# A minibinder for a bacterial DUF1878 family protein

Our target is a bacterial DUF1878 family protein: MDETYFNTKDIAKRNALLKQLIFDLPEDGKDFFLKAYKKERYLDMRLTAIRGYAAFASQEEVAVLMNKMLEILKRRPESTPYNYQEYEILRSAFLMPYLLEKYPYDCFEKFNEQLEKQYDAMPEVYKGIFTCNDKGEHIQLIPPVVVRKQIEEFLRG

Our starting binder is: SKLDKYRKLVKEFDDEELKEAVDEVIDQFDPNDFEAKELKESISILLRIKDKNSKKYRIIRKYVIRGLMRLVRRLAARQ

The two are predicted to dock like this:
Amino acid sequence: MDETYFNTKDIAKRNALLKQLIFDLPEDGKDFFLKAYKKERYLDMRLTAIRGYAAFASQEEVAVLMNKMLEILKRRPESTPYNYQEYEILRSAFLMPYLLEKYPYDCFEKFNEQLEKQYDAMPEVYKGIFTCNDKGEHIQLIPPVVVRKQIEEFLRG
Amino acid sequence: SKLDKYRKLVKEFDDEELKEAVDEVIDQFDPNDFEAKELKESISILLRIKDKNSKKYRIIRKYVIRGLMRLVRRLAARQ
């Protein structure tokens, strides 16, 4: 399972495996999830790795990773549509409720506060458009050509 | 329809109404569906919070409502 995850090149398959592993923790989970965090670039997958890591790591060790996540959010440009998709995914019910309740760590609340600031700064036309599952598959309620036109119009400005 | 009901009233649900809505929607999904599993966990977490006026409660409630509405949208897309 561990080697299968790191050898999987397809992002959607790797995401699905990672989300299974936080419920079926690897034997050497501390090193596993730290390596997964360092490998992944999508914030949802990084936060998934942190959920797994938090089962083995101290508050201080978790805070190191979460503070890096917080700085990434603060530096993101507002005008990039791919940021908007990540904000929608991160605001879903699959990671933050668990982390906020399970761990009395300030870093999770601070991350939530910054995430809401980034979402609130989004143009209203983009709010609710980017719906996808944890496999990176979009569940879209409007035709893709309409979504593409909305993004193109937004970027044109 | 049930989708219209959830869309218009969810923000006004008390905890019991919210739990009933979540349970009803989750029953329409594969038990192994990740988002359904996470929503089931998240509503359970919300209901265990004793201080219903706390910031933690308010934040987690928002996540639960978002998760519920996400699954409602997935059901609507099947139709």

The structures and binding effects we discuss are all model predictions, and experiments could tell a different story.

## The faces of helices 3 and 4

We begin with E38I+E41Y, on binder helix 3. E38 forms a salt bridge with target R51 and rests against F94, while E41 has no steady partner. The pair is predicted to be very detrimental relative to the baseline, our best design so far. No reliable pose emerges, so we cannot say which change is responsible.

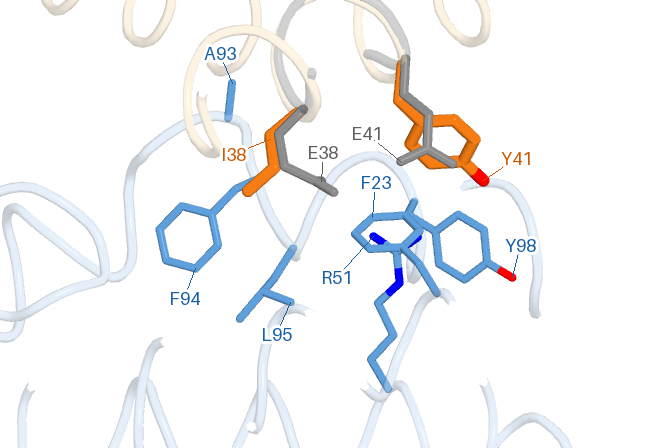
E38I+E41Y overlaid on the baseline pose, with old side chains gray, new ones orange, and target residues including R51, F94 and Y98 blue. The close-ups each come from a single predicted structure, whose polar contacts are dashed; a bond that most other predictions lack is treated as absent in the text.

Over on helix 4, consider Y63F+R70N. Binder Y63 lies against target R91, S92, A93, M96 and P97 and hydrogen-bonds to N112; binder R70 touches target C132. The predicted change in binding is a large decrease. The mutant has no dependable pose. Phenylalanine lacks the hydroxyl that could bond to N112, which may contribute.

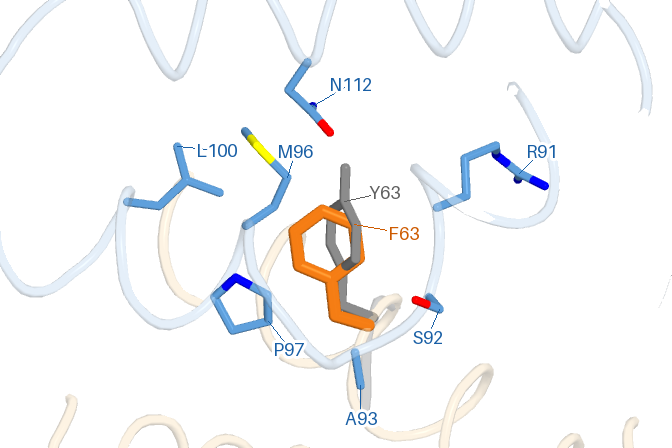
Y63F overlaid on the baseline pose, near target A93, M96, P97 and N112.

Next comes E38L+K55P. We again replace the glutamate beside target R51 and F94, along with a helix 4 lysine that pairs with target E109 and E113. This mutant's predicted affinity increases, and it becomes the baseline. L38 nestles among target F23, F94 and L95, while P55 has no steady partner. Binder L39 now reaches target F94, E41 reaches Y98, and K56 bonds to the L100 backbone, though binder F34 leaves F94. Leucine probably suits this oily patch well enough to offset the lost salt bridges, but proline may help too.

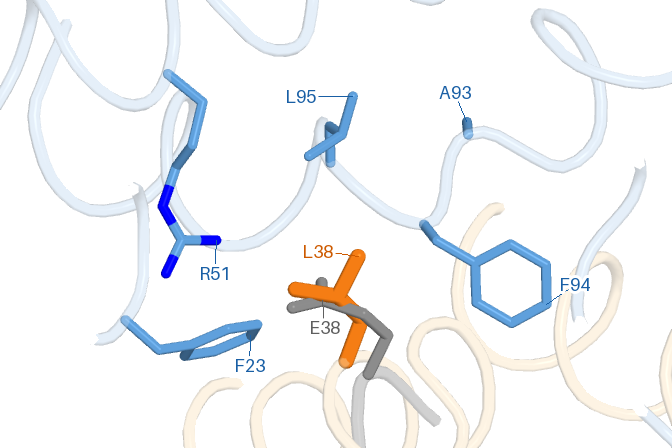
E38L with target F23, R51, A93, F94 and L95.

## Around target F94 and P97

In E35D+I45M, both changes fall on helix 3. E35 touches target F94, and I45 sits against target P97, Y98 and E101. Modelled engagement of the target wanes sharply. M45 keeps the same neighbors, but D35 loses contact, the binder shifts, and its L39 and E41 leave F94 and Y98. Perhaps flexible methionine seats the helix less well, or aspartate is too short in this pose.

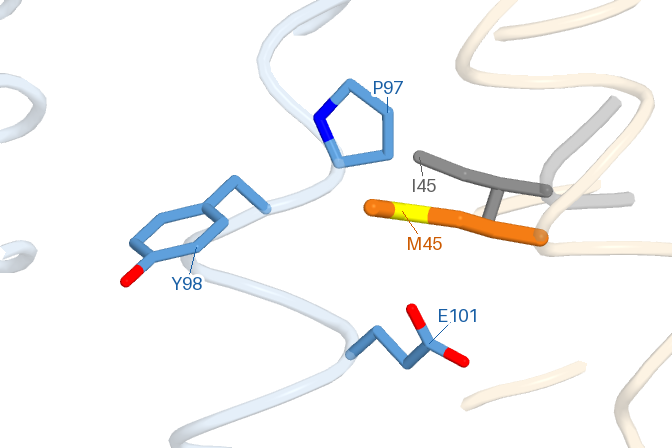
I45M against target P97, Y98 and E101.

E35W+L38E alters two residues touching target F94, with L38 also meeting F23 and L95. It leaves us with a much weaker predicted binder. No trustworthy pose is found. Returning a charge to that oily patch is plausibly costly, although the bulky tryptophan could also be responsible.

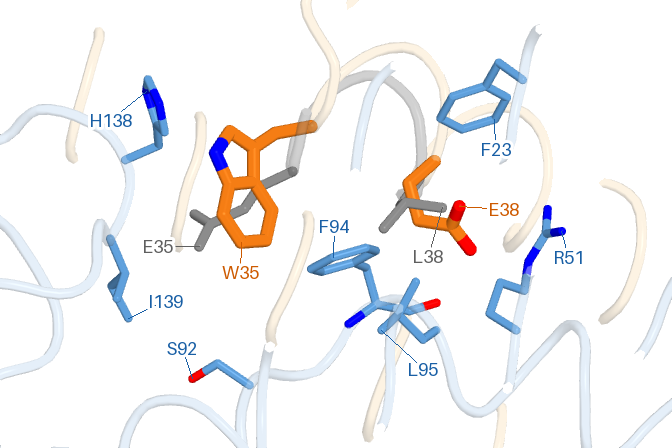
L38E and E35W near target F23, R51, F94 and L95.

## Around target L100 and E101

Now take K56A+Y63F on helix 4. K56 hydrogen-bonds to the target's L100 backbone; Y63 touches target A93, M96, P97 and L100 and bonds to N112. The model expects this to be strongly detrimental to binding. The binder moves, A56 touches nothing steadily, and F63 keeps only A93. Both hydrogen bonds disappear, and they may have helped position the helix.

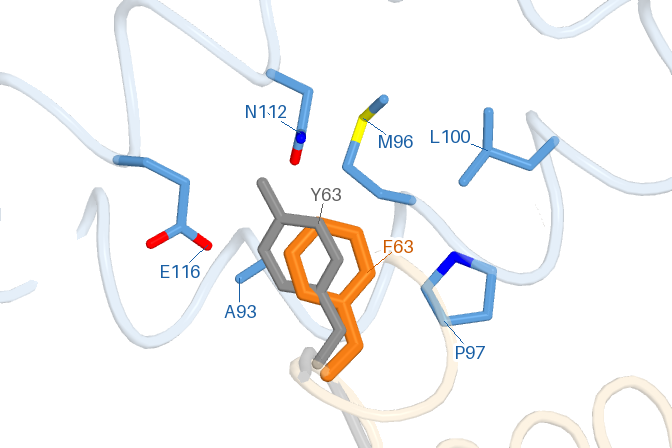
Y63F near target A93, M96, P97 and N112, with the old binder overlaid on the new pose.

K37F+K56R replaces a helix 3 lysine resting on target F23 and the lysine bonded to target L100. Computed binding falls steeply. F37 still meets F23, and R56 keeps the backbone bond and adds a salt bridge to target E109. But the pose shifts, and binder L39, I59 and Y63 lose contacts. A local gain may come at the expense of the wider fit.

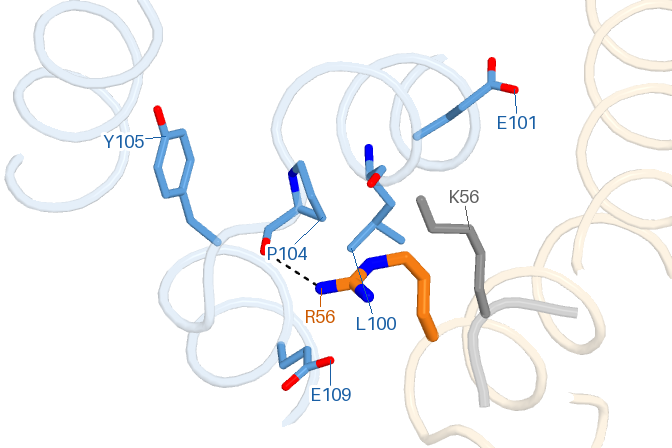
K56R with target L100, Y105 and E109.

With I45D+R78F, we change the isoleucine on target P97, Y98 and E101, and an arginine at the end of helix 4 that grazes target D134. Predicted affinity decreases greatly. In a shifted pose, D45 keeps only E101 and F78 has no steady partner. Aspartate probably gives up useful nonpolar packing while bringing one negative charge close to another.

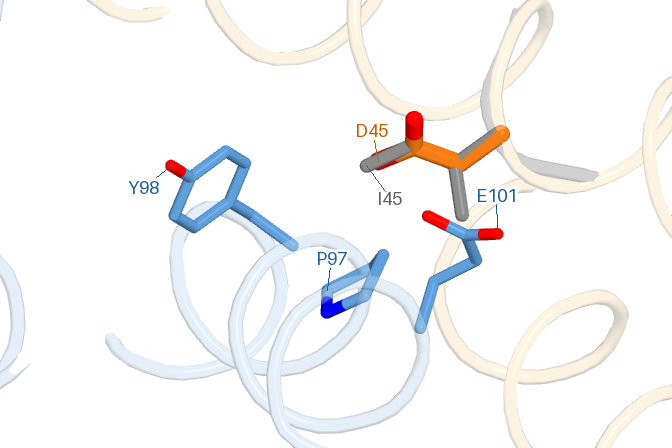
I45D near target P97, Y98 and E101, with the old binder overlaid on the new pose.

## From target R91 to R51

R66K+G67W changes neighbors on helix 4. R66 lies against target S92 and the like-charged R91 and pairs with E116; G67 only brushes target S92 and F94. Engagement is predicted to fade badly. W67 reaches target L90, A93 and F94, but K66 merely grazes Y119, and the displaced binder loses contacts through L39, I45 and I59. Tryptophan may be too large for a spot where glycine allowed close approach.

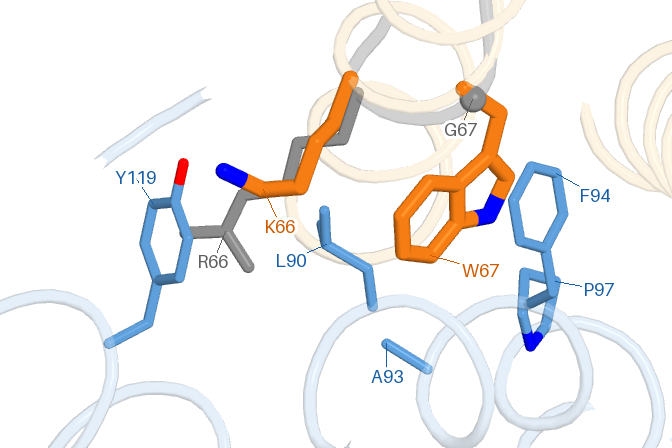
R66K+G67W near target L90, A93, F94 and Y119, with the old binder overlaid on the new pose.

Back on helix 3, we have E35M+E41K. E35 touches target F94, and in this baseline E41 pairs with target R51 and leans on Y98. We are left with a far weaker binder in the prediction. Its placement is uncertain, but lysine facing R51 would turn attraction into repulsion.

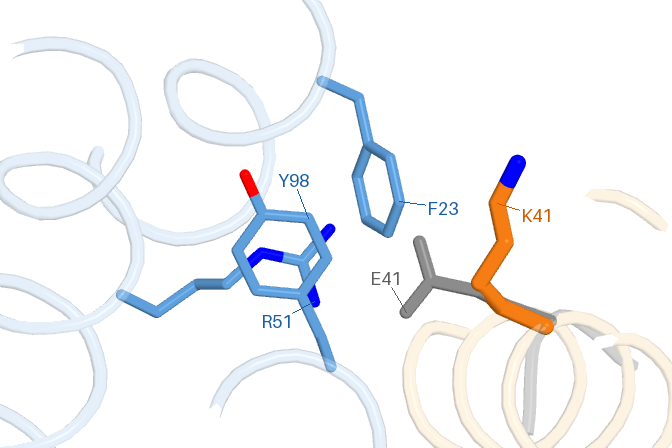
E41K overlaid on the baseline pose, near target F23, R51 and Y98.

I45R+Y63L changes both the isoleucine on target P97, Y98 and E101 and the tyrosine bonded to target N112. It is predicted to harm binding severely. R45 gains a salt bridge to E101 but leaves P97; L63 keeps A93, M96 and P97 but loses L100 and N112. The pose shifts, suggesting that the new charge pair cannot replace the original fit.

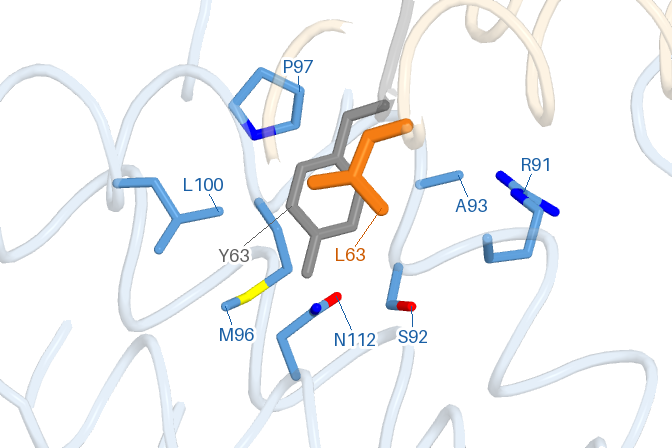
Y63L with target A93, M96, P97, L100 and N112.

E41D+I60A+R78D shortens the partner of target R51, trims a helix 4 isoleucine resting on target P97 and L100, and reverses the charge beside target D134. The computed result is a large drop in binding. As the binder shifts, D41 keeps R51 but loses Y98, A60 hardly reaches its neighbors, and D78 has no steady partner. Lost packing is a likely cause, since the R51 salt bridge survives.

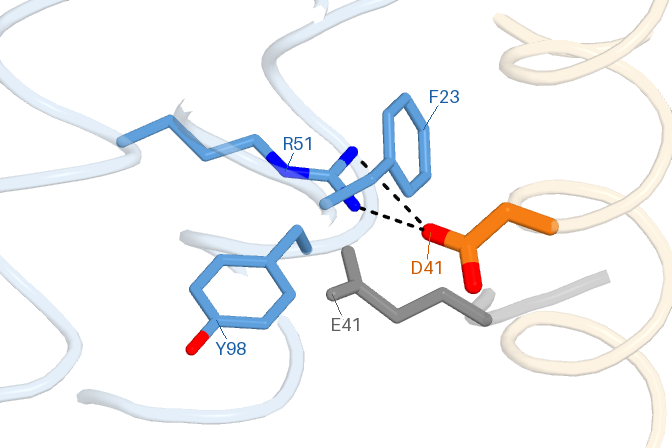
E41D with target F23, R51 and Y98.

E35M+E41Q revisits the glutamates touching target F94 and target R51 and Y98. Modelled affinity decreases dramatically. There is no credible pose to inspect. Glutamine keeps glutamate's length but cannot form the salt bridge; however, E35M is shared with the E41K mutant and could explain both results.

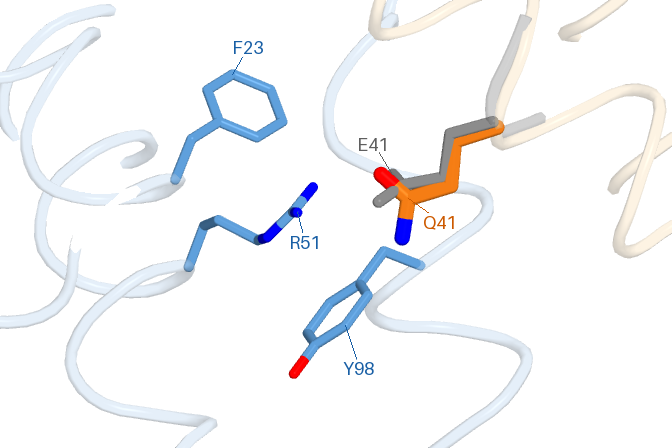
E41Q overlaid on the baseline pose, near target F23, R51 and Y98.

Consider L38F+E41R+R48Q, all on helix 3. L38 sits among target F23, F94 and L95, E41 pairs with target R51, and R48 pairs with target E101. Predicted engagement weakens drastically. The model cannot settle on a placement. Removing both charge pairs and crowding the leucine's site could each contribute.

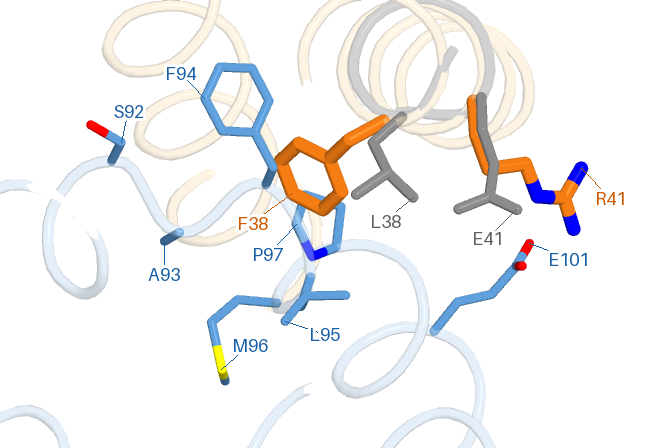
L38F and E41R overlaid on the baseline pose, near target F94, L95 and P97.

E41A+R66G cuts back the binder's salt-bridge partners for target R51 and E116, which also touch Y98 and R91, respectively. That leaves a much poorer predicted binder. A41 has no steady contact, and G66 just skims target S92. The loss of those interactions probably matters, and glycine may also loosen the helix.

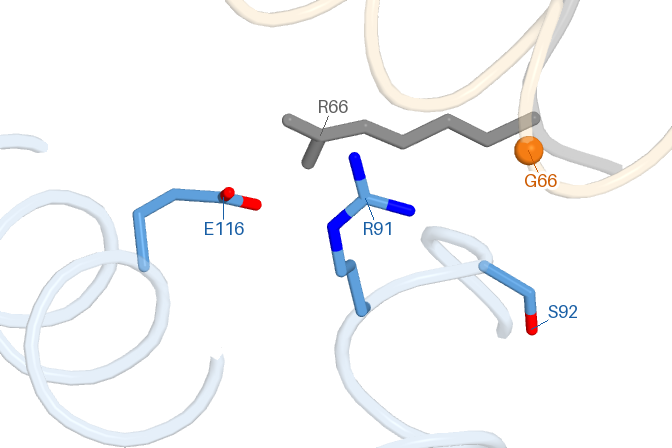
R66G with target R91, S92 and E116.

## Target F94 and its flanks

E35I+L71I changes a residue on each helix, both touching target F94. The model rates it detrimental to binding, though less so than the earlier losses. I35 keeps F94, I71 loses it, and the pose shifts. Isoleucine branches closer to the backbone than leucine, which may spoil the reach from position 71.

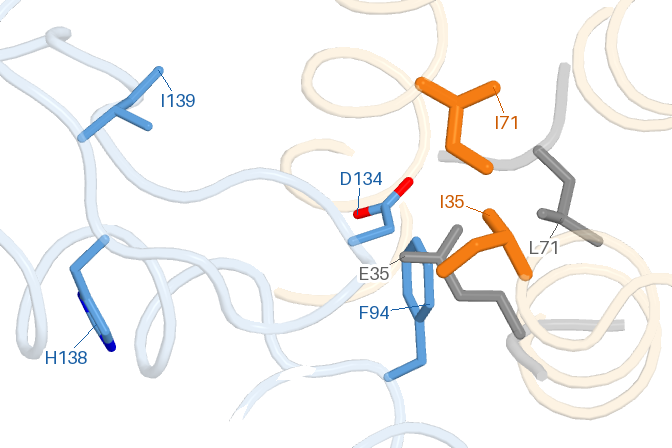
E35I+L71I near target F94, D134, H138 and I139.

Now take E35D+R70H+A76Q. E35 touches target F94. On helix 4, R70 touches target S92 and F94 and bonds to the F130 backbone, while A76 has no steady partner. The predicted change in binding is an increase, so this becomes the baseline. In a shifted pose, D35 keeps F94 and pairs with target R91, H70 hydrogen-bonds to R91 and meets Y87 and F94, and Q76 grazes L141. Binder R66 moves away from R91.

A reasonable inference is that R91 now has more suitable neighbors, though no change is tested alone. Recall that E35D fared badly alongside I45M, so its company seems to matter.

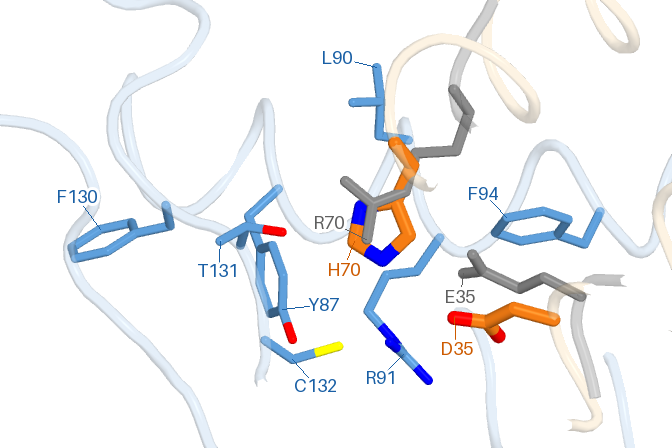
R70H and E35D with target Y87, R91, F94 and F130.

I45M+I59F+R73Q starts from that baseline. I45 rests on target P97, Y98 and E101. On helix 4, I59 brushes target L100, N112 and E116, while R73 pairs with target E86 and touches G128 and L141. Computed affinity decreases steeply. No reliable pose remains. I45M has now appeared in two large losses, but added bulk at 59 or removal of the E86 partner could also explain this one.

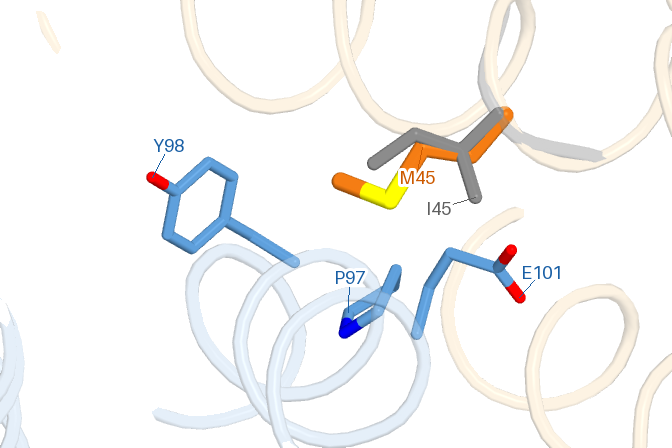
I45M overlaid on the baseline pose, near target P97, Y98 and E101.

In F34L+I60E+M69I, helix 3's F34 lies across target A16, K19, Q20 and F23. On helix 4, I60 touches target P97 and M69 has no steady partner. Expected engagement wanes greatly. The binder shifts, L34 loses its patch, E60 still meets P97, and I69 stays unengaged. Leucine may lack the ring's reach, and glutamate is probably a poor neighbor for nonpolar proline.

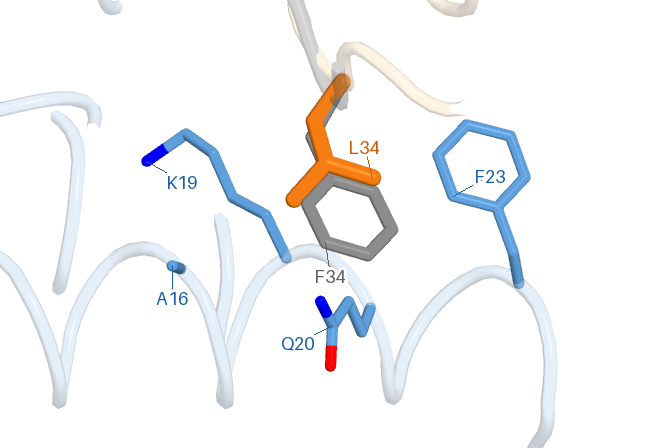
F34L with target A16, K19, Q20 and F23.

## What this target wants

Our best design carries E35D+E38L+K55P+R70H+A76Q. It is predicted to bind far better than the start, with a confidently modelled interface.

Its sequence is: SKLDKYRKLVKEFDDEELKEAVDEVIDQFDPNDFDAKLLKESISILLRIKDKNSPKYRIIRKYVIRGLMHLVRRLQARQ

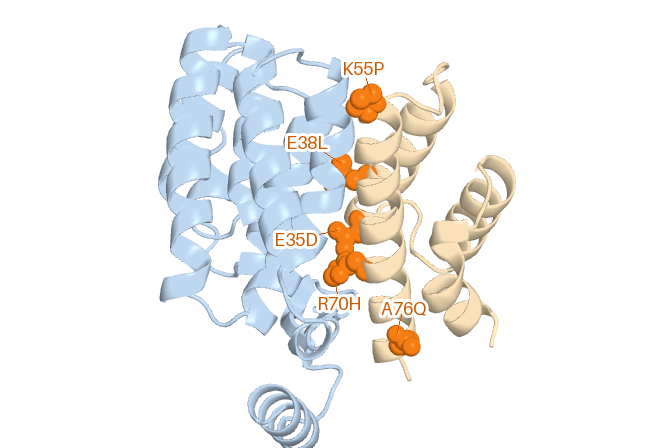
The final complex, with the target pale blue, the binder pale orange, and side chains that differ from the start as orange spheres.

Because changes always came in groups, the preferences at single positions are inferences. The predictions favor a nonpolar center: binder L38, L39 and L71 around target F94, I45 and I60 against target P97, and an aromatic F34 reaching target K19 and F23. At binder position 63 they favor tyrosine, whose ring covers target A93, M96, P97 and L100 while its hydroxyl can bond to N112.

Around that center, they favor matched polar partners. Binder E41 suits target R51, and binder D35 and H70 suit target R91. The binder's K56, K62 and R73 meet target E101, E116 and E86, respectively, while its R74 and R78 meet target D134.

They argue against charges at binder positions 38, 45 and 60, against a positive or neutral residue at 41, against dropping the tyrosine at 63, and against bulk at 67. Above all, they favor keeping both helices seated, since a new salt bridge seems of little use when the packing around target F94 and P97 slips.